Q: The target is large ribosomal subunit protein uL30 from a Chloroflexota bacterium: MAARRTSSNPRTIKVKWVRSEIGHKAAARGTIRALGLRRLHHTVVVADTPQIRGMLRRVAFLVEVTEPGAEGSAE

The starting nanobody, numbered sequentially along its chain, is: EVQLVESGGGLVQPGGSLRLSCAASGRTDGISSMGWFRQAPGQEREFVALISWADGSTDYSDSAKGRFTISRDNAKNTVYLQMNSLKPEDTGVYFCAAFVQRGVINVYWGQGTQVTVSS

Computed backbone of the complex, before any changes:
């Protein structure tokens, strides 16, 4: 069947907290809590926005990010 | 949708103090935390302080710890940032952020308030 244009809005990202913030800058802890991550191995769903992406970049070493679909609407 | 209005920025000498305010309006149900980020020209927005809506716990960046205090008005969706012992490196646009959880976590930002620390 014909490919459809991407229409996902809002898009979401799954974020899992996988490494402790202990021994890292306090800003990383603040960012983790702002994203709603309450404990290690907790997964949250966040909106895929430039602002959230910037926050995830700051804590990339602490989290695993699962993208919506492998292609990311890049048809 | 959440609307955020910051106020309290300005020009201050090193060692001085400012108090920022941020009022949230609109659909404020689901706010999980509010806080402050700042951005100097040519840099990315950096975390400054956060207060949790549920239990009032706070988090600060290393640069803010001991000098800045975030607080919340229990009767309103308003947060404050008391900034003491200001330094030139604190100069930047301070943005209020509201983190809202309605199944999906999203962030809403104010337009920012300029803080300039200069002698």
């Amino acid at each position: 069947m014909a490919a459809r244009r991407t229409s996902s809005n809002p898009r979401t990202i799954k974020v899992k907290w996988v490494r402790s913030e202990i021994g890292h800058k306090a800003a990383a802890r603040g960012t983790i809590r702002a994203l709603g991550l309450r404990r290690l191995h907790h997964t949250v769903v966040v909106a895929d926005t430039p602002q959230i992406r910037g926050m995830l970049r700051r804590v990339a070493f602490l989290v695993e990010v699962t993208e919506p679909g492998a292609e990311g609407s890049a048809e | 949708e959440v609307q955020l209005v910051e106020s309290g920025g300005g020009l201050v000498q090193p060692g001085g103090s400012l108090r920022l305010s941020c009022a949230a309006s609109g659909r404020t149900d689901g706010i999980s935390s509010m806080g402050w980020f700042r951005q100097a020209p040519g840099q990315e927005r950096e975390f400054v302080a956060l207060i949790s809506w549920a239990d009032g716990s706070t988090d600060y960046s290393d640069s803010a710890k001991g000098r800045f205090t975030i607080s919340r008005d229990n009767a309103k969706n308003t947060v404050y940032l008391q900034m003491n012992s200001l330094k030139p490196e604190d100069t930047g646009v301070y943005f209020c952020a509201a983190f809202v959880q309605r199944g999906v976590i999203n962030v809403y930002w104010g337009q920012g308030t300029q803080v300039t620390v200069s002698s």

A: All structures and binding effects here are inferred by computation, not observed.

Q: What does S33R/V104A do to the nanobody?

A: It scores about level with the starting design, which is kept. In CDR1, S33 only grazes target A34, whereas arginine rests against it and hydrogen-bonds to its backbone. In CDR3, V104 covers target T12, V45, V46 and A47, but the smaller alanine reaches only V45 and V46. The framework gains contacts with target R58 and M55, while binder E44 loses its salt bridge to target R57. These gains and losses may cancel.

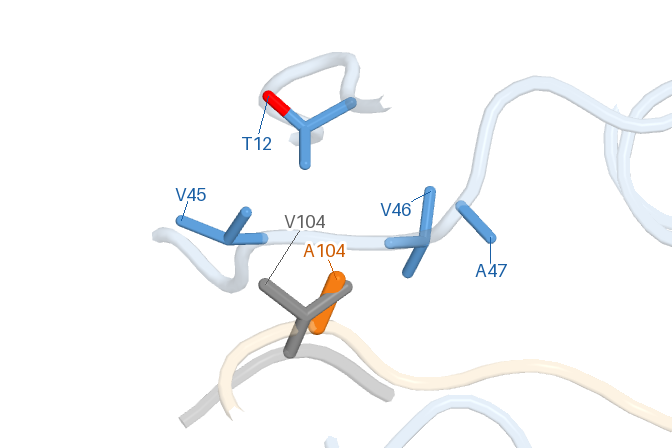
V104A beside target T12, V45, V46 and A47, with the old side chain gray, the new one orange and target residues blue. Only one of the repeated predictions is pictured each time, with dashes for its possible hydrogen bonds; some don't hold up in repeat predictions, and the text doesn't count them.

Q: What about F99M/N106W, both in CDR3?

A: The modelled interaction gets much weaker. F99 originally lays its ring against target A34 and M55, and N106 lightly brushes target A47. Flexible methionine may fill the ring's space poorly, or tryptophan may be too bulky. The mutant has no reliable placement on the target, so its contacts cannot decide the matter.

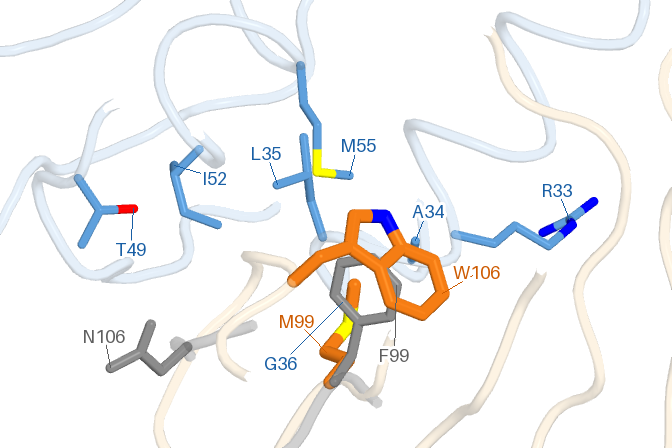
F99M/N106W laid onto the earlier design's pose, near target A34, L35, I52 and M55.

Q: How does L50Y/G103L fare?

A: It scores below the starting design. L50, in CDR2, sits against R33 and A34 on a target helix, while G103, in CDR3, just reaches target V45. Both substitutions add bulk, and replacing glycine also restricts the loop's backbone. Either could disturb the fit, though the mutant's position is too uncertain to tell.

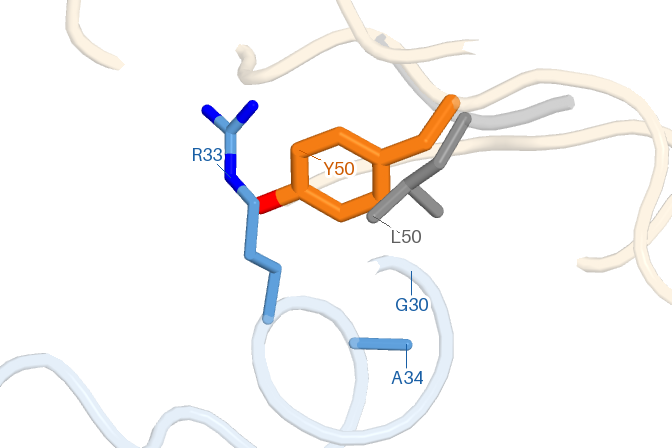
L50Y beside target G30, R33 and A34.

Q: And L50I/F99G?

A: This pair is predicted to diminish binding, and no dependable pose emerges. Both original side chains meet target A34. Glycine removes the ring altogether, while isoleucine keeps leucine's size but branches closer to the backbone. Poorer hydrophobic cover of the target helix is a plausible cause.

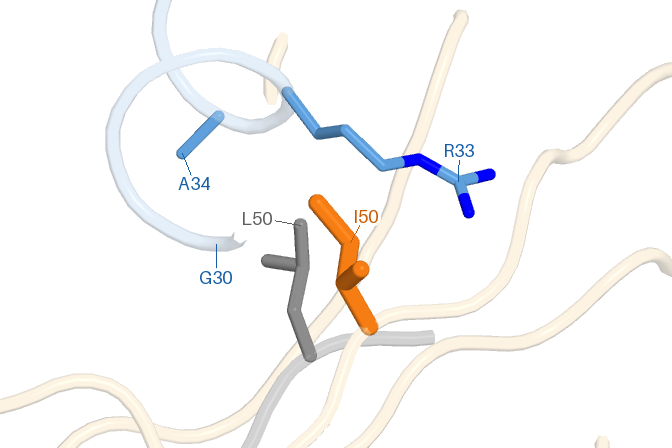
L50I beside target G30, R33 and A34.

Q: What if L50I is paired with V104T?

A: That mutant is far less likely to bind, by the model, and its placement is unresolved. Threonine resembles valine in shape but brings a hydroxyl to the largely nonpolar patch around target V45 and V46. L50I has now appeared in two unfavorable pairs, which casts suspicion on it without isolating its effect.

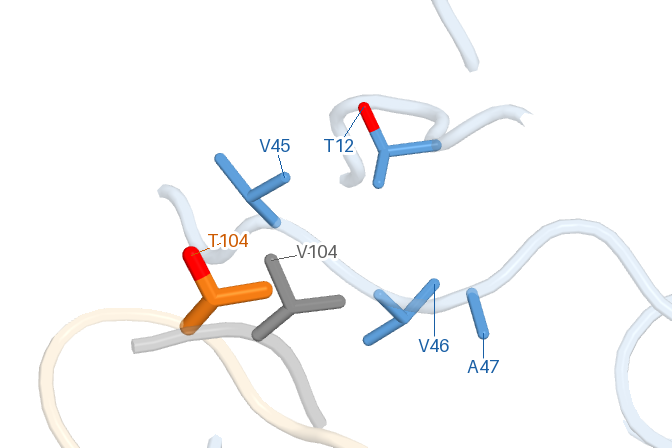
V104T beside target T12, V45, V46 and A47.

Q: What happens with F99D/V104S?

A: It is predicted to destabilize the complex severely. Two hydrophobic contact residues become polar, and aspartate would put a charge by target A34 and M55, where shedding water is probably costly. That is an inference from the old contacts, since the model finds no convincing new arrangement.

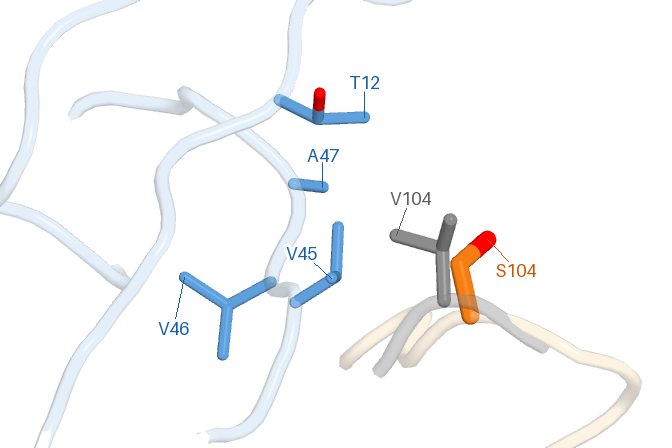
V104S laid onto the earlier design's pose, near target T12, V45, V46 and A47.

Q: What is the result for S33P/I105F?

A: It scores far below the starting design, without a trustworthy pose. Binder I105 normally lies against target V44 and V46, and its backbone hydrogen-bonds to the backbone of target V45 and A47, as neighboring strands do. A rigid ring might push this pairing out of line. Proline could also distort CDR1 near target A34.

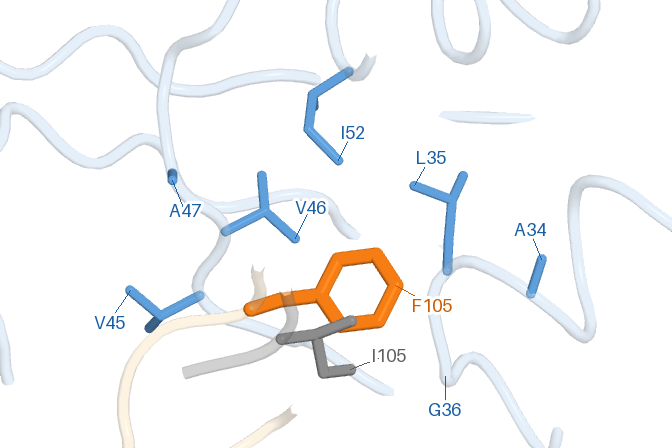
I105F near target L35, V45, V46, A47 and I52.

Q: Next, F99W/V104M?

A: Predicted binding diminishes sharply. Both positions stay hydrophobic, but tryptophan is broader than the phenylalanine facing target A34 and M55, and methionine is longer than the valine on the target strand. Crowding is a reasonable guess, though no reliable pose is available to confirm it.

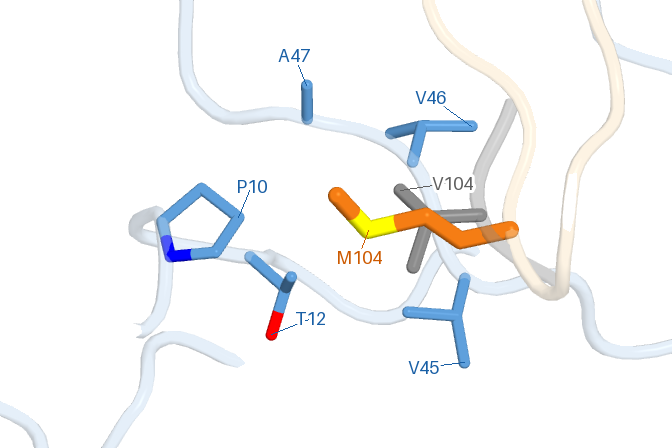
V104M beside target P10, T12, V45, V46 and A47.

Q: And S33A/V104L?

A: The modelled interaction again becomes much weaker, with no well-defined placement. Alanine removes a hydroxyl near target A34, and leucine extends the side chain facing target V45 and V46. Together with the methionine mutant, this hints that position 104 has little spare room, but each had a second substitution.

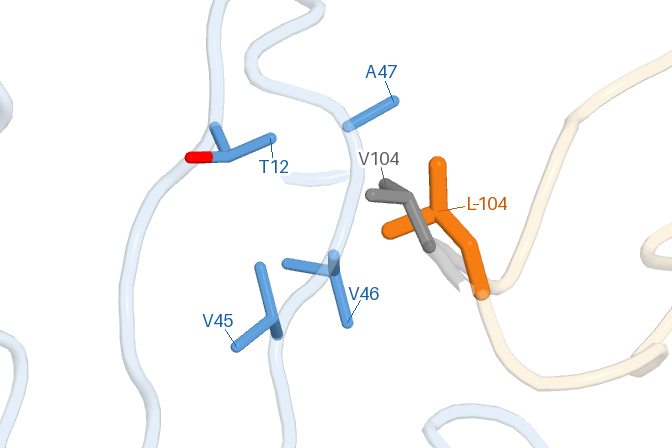
V104L beside target T12, V45, V46 and A47.

Q: What does S52V/A54R do in CDR2?

A: It scores above the starting design and becomes the best design so far. Neither original residue has a lasting target contact. V52 now skims target R33, and R54 approaches target R38, a meeting of like charges that does not explain a gain. More suggestively, binder S57 gains a hydrogen bond to target R33. Binder D59, which already forms salt bridges with target R29 and R33, now also presses against R29. The benefit may come indirectly, from how the loop sits.

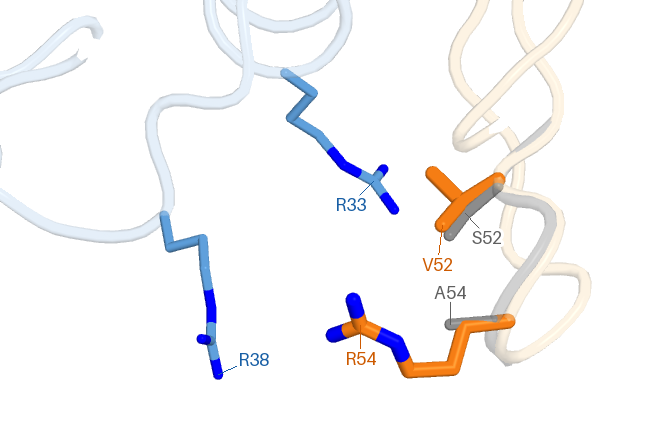
S52V/A54R beside target R33 and R38.

Q: On that background, what about S32I/V104A?

A: It is predicted to boost binding, so both substitutions are carried forward. S32 has no regular contact, while isoleucine lightly touches target A34, L35 and G36. A104 again keeps V45 and V46 within a smaller footprint. Binder S33 gains a hydrogen bond to the backbone of target A34, and binder E44 a salt bridge with target R58, which may account for the gain. Since V104A was earlier part of a neutral pair, it looks tolerated, but cannot take the credit.

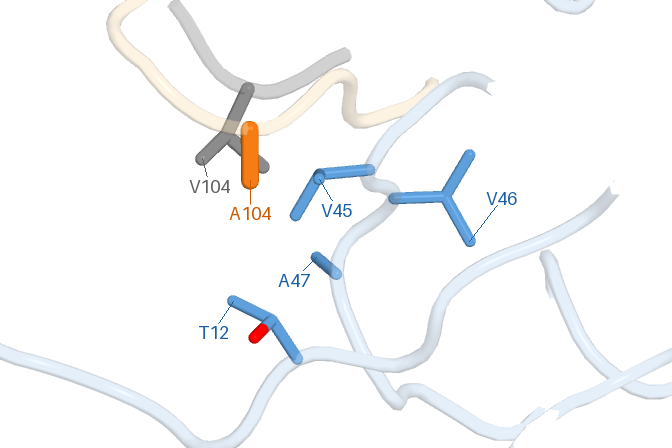
V104A beside target T12, V45, V46 and A47.

Q: How does S57I/G103R compare?

A: It scores below the best design so far. Isoleucine can lean on target R33 but cannot make serine's hydrogen bond to it. R103 only brushes target N9 and V45, adding little to glycine's faint contact. Binder D62 also loses a hydrogen bond to the backbone of target A26, so the cost may lie in lost polar contacts along that helix.

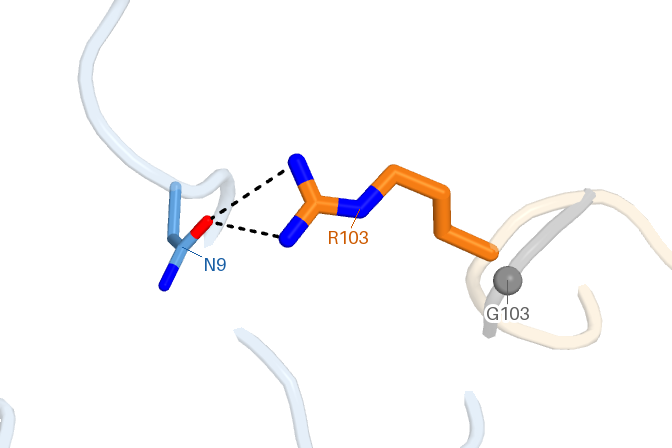
G103R beside target N9.

Q: What about G30S/V107L?

A: By the model, it is much less likely to bind. Position 30, in CDR1, stays clear of the target with either residue. In CDR3, V107 rests on target I52, and leucine reaches Q51 as well, while binder F37 gains contact with target M55. However, D62 loses its bond to target A26, and N106 comes off target A47. The longer side chain may shift the nanobody, or losing glycine may strain CDR1. The contacts alone hardly explain so large a drop.

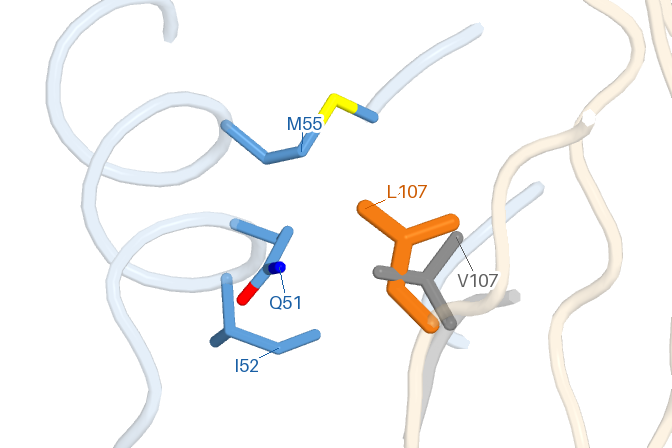
V107L beside target Q51, I52 and M55.

Q: And S33W/L50Q?

A: A large destabilization of the complex is predicted, and the mutant has no credible pose. Tryptophan replaces the small serine that hydrogen-bonds to the backbone of target A34. Glutamine puts a polar amide where leucine covers target R33 and A34. Size alone is an incomplete explanation at position 33, since arginine was accommodated in an earlier pair.

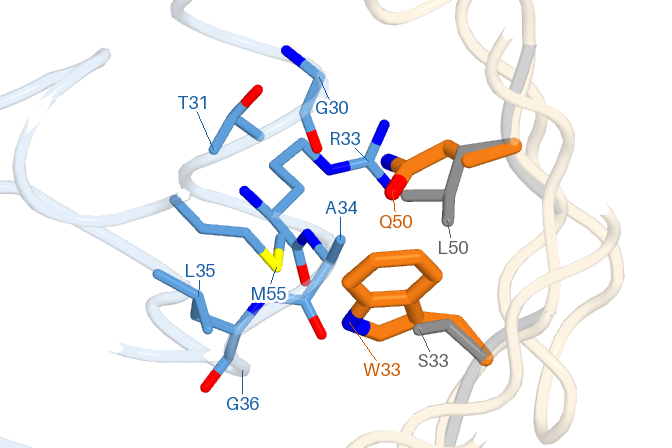
S33W/L50Q laid onto the earlier design's pose, near target G30, R33, A34 and L35.

Q: What comes of S57G/I105W?

A: It scores far below the best design so far. Glycine removes the hydroxyl that bonds to target R33, and tryptophan puts a large ring where the binder's backbone pairs with target V45 and A47. The new contacts are uncertain, but as with phenylalanine, an aromatic residue at 105 may not fit.

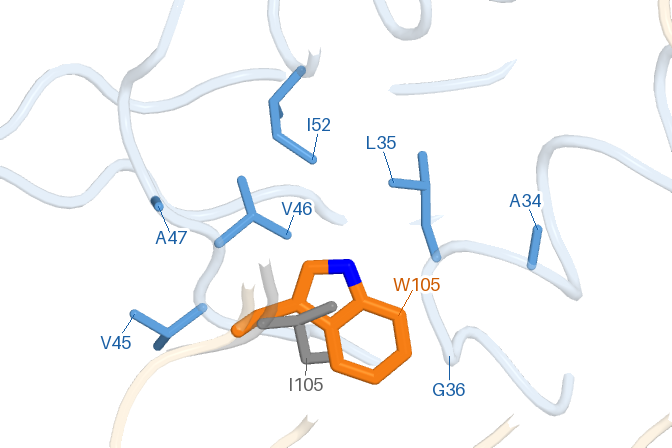
I105W laid onto the earlier design's pose, near target L35, V45, V46 and A47.

Q: How about W53I/I105V?

A: The modelled interaction gets stronger, making this the best design so far. Position 53, in CDR2, has no persistent target contact before or after. V105 keeps the backbone hydrogen bonds to target V45 and A47 and the contact with V46, while exchanging target V44 for L35. Valine suits strand geometry and may nestle in more easily, although W53I could contribute through loop shape.

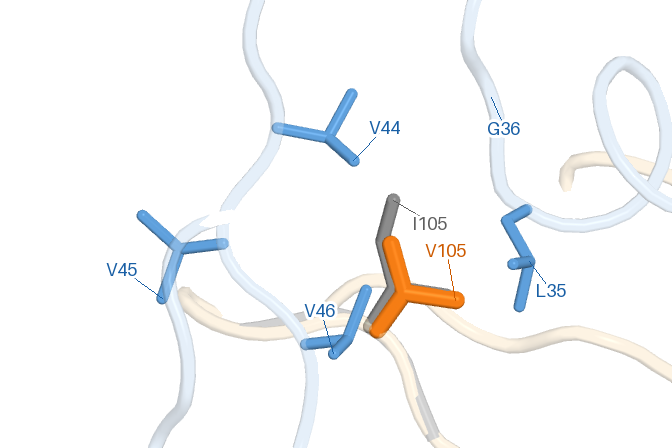
I105V beside target L35, V44, V45 and V46.

Q: What does G103R/V107L do?

A: It is predicted to diminish binding, so it is not kept. Arginine, like glycine, only grazes target V45. Leucine spreads from target I52 onto Q51 and M55, and binder W109 gains contact with M55. Meanwhile, binder D62, V105 and N106 lose their contacts with target A26, L35 and A47, respectively. The A26 and A47 losses echo the earlier V107L mutant, suggesting that extra reach here costs contacts elsewhere, though G103R may share the blame.

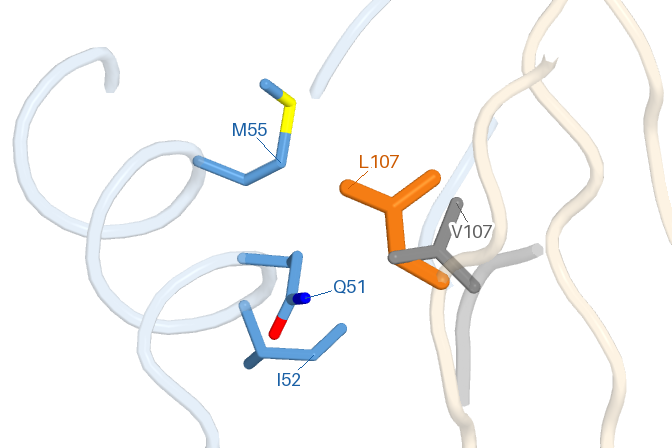
V107L beside target Q51, I52 and M55.

Q: Which design is best overall?

A: The one carrying S32I/S52V/W53I/A54R/V104A/I105V. It scores far above the starting design, with moderate confidence in its predicted interface.

Its sequence is: EVQLVESGGGLVQPGGSLRLSCAASGRTDGIISMGWFRQAPGQEREFVALIVIRDGSTDYSDSAKGRFTISRDNAKNTVYLQMNSLKPEDTGVYFCAAFVQRGAVNVYWGQGTQVTVSS

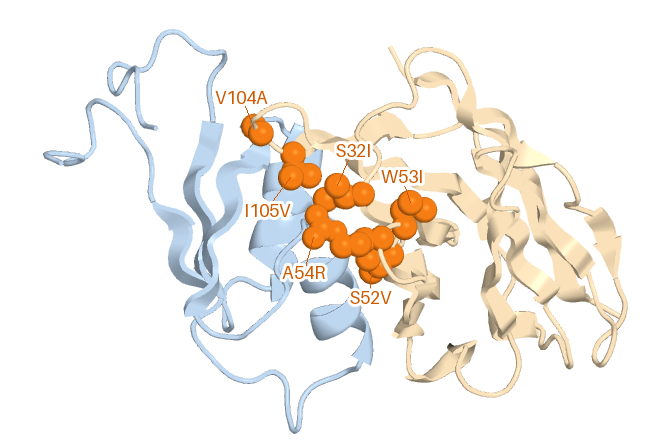
The whole final complex, with the target pale blue, the binder pale orange and side chains that differ from the start as orange spheres.

Q: What does this target want from a binder?

A: The predictions favor compact hydrophobic residues along the target's V45 to A47 strand: alanine at binder position 104, and valine at 105 with its backbone paired to that strand. Nearby, binder N106 meets target A47 and V107 meets I52. Binder F99 covers target A34, L35 and M55, while L50, F47 and F37 add nonpolar contacts with the target helices.

Around these, the predictions favor acidic or hydrogen-bonding partners for the target's arginines: binder D59 for R29 and R33, S57 for R33, and E44 for R58. Binder S33 and D62 bond to the target backbone at A34 and A26.

They disfavor mutants that replace L50, F99, S57 or G103, put longer or polar side chains at 104, add an aromatic ring at 105, or lengthen V107 to leucine. Because every substitution came in a pair, these preferences are patterns rather than isolated effects.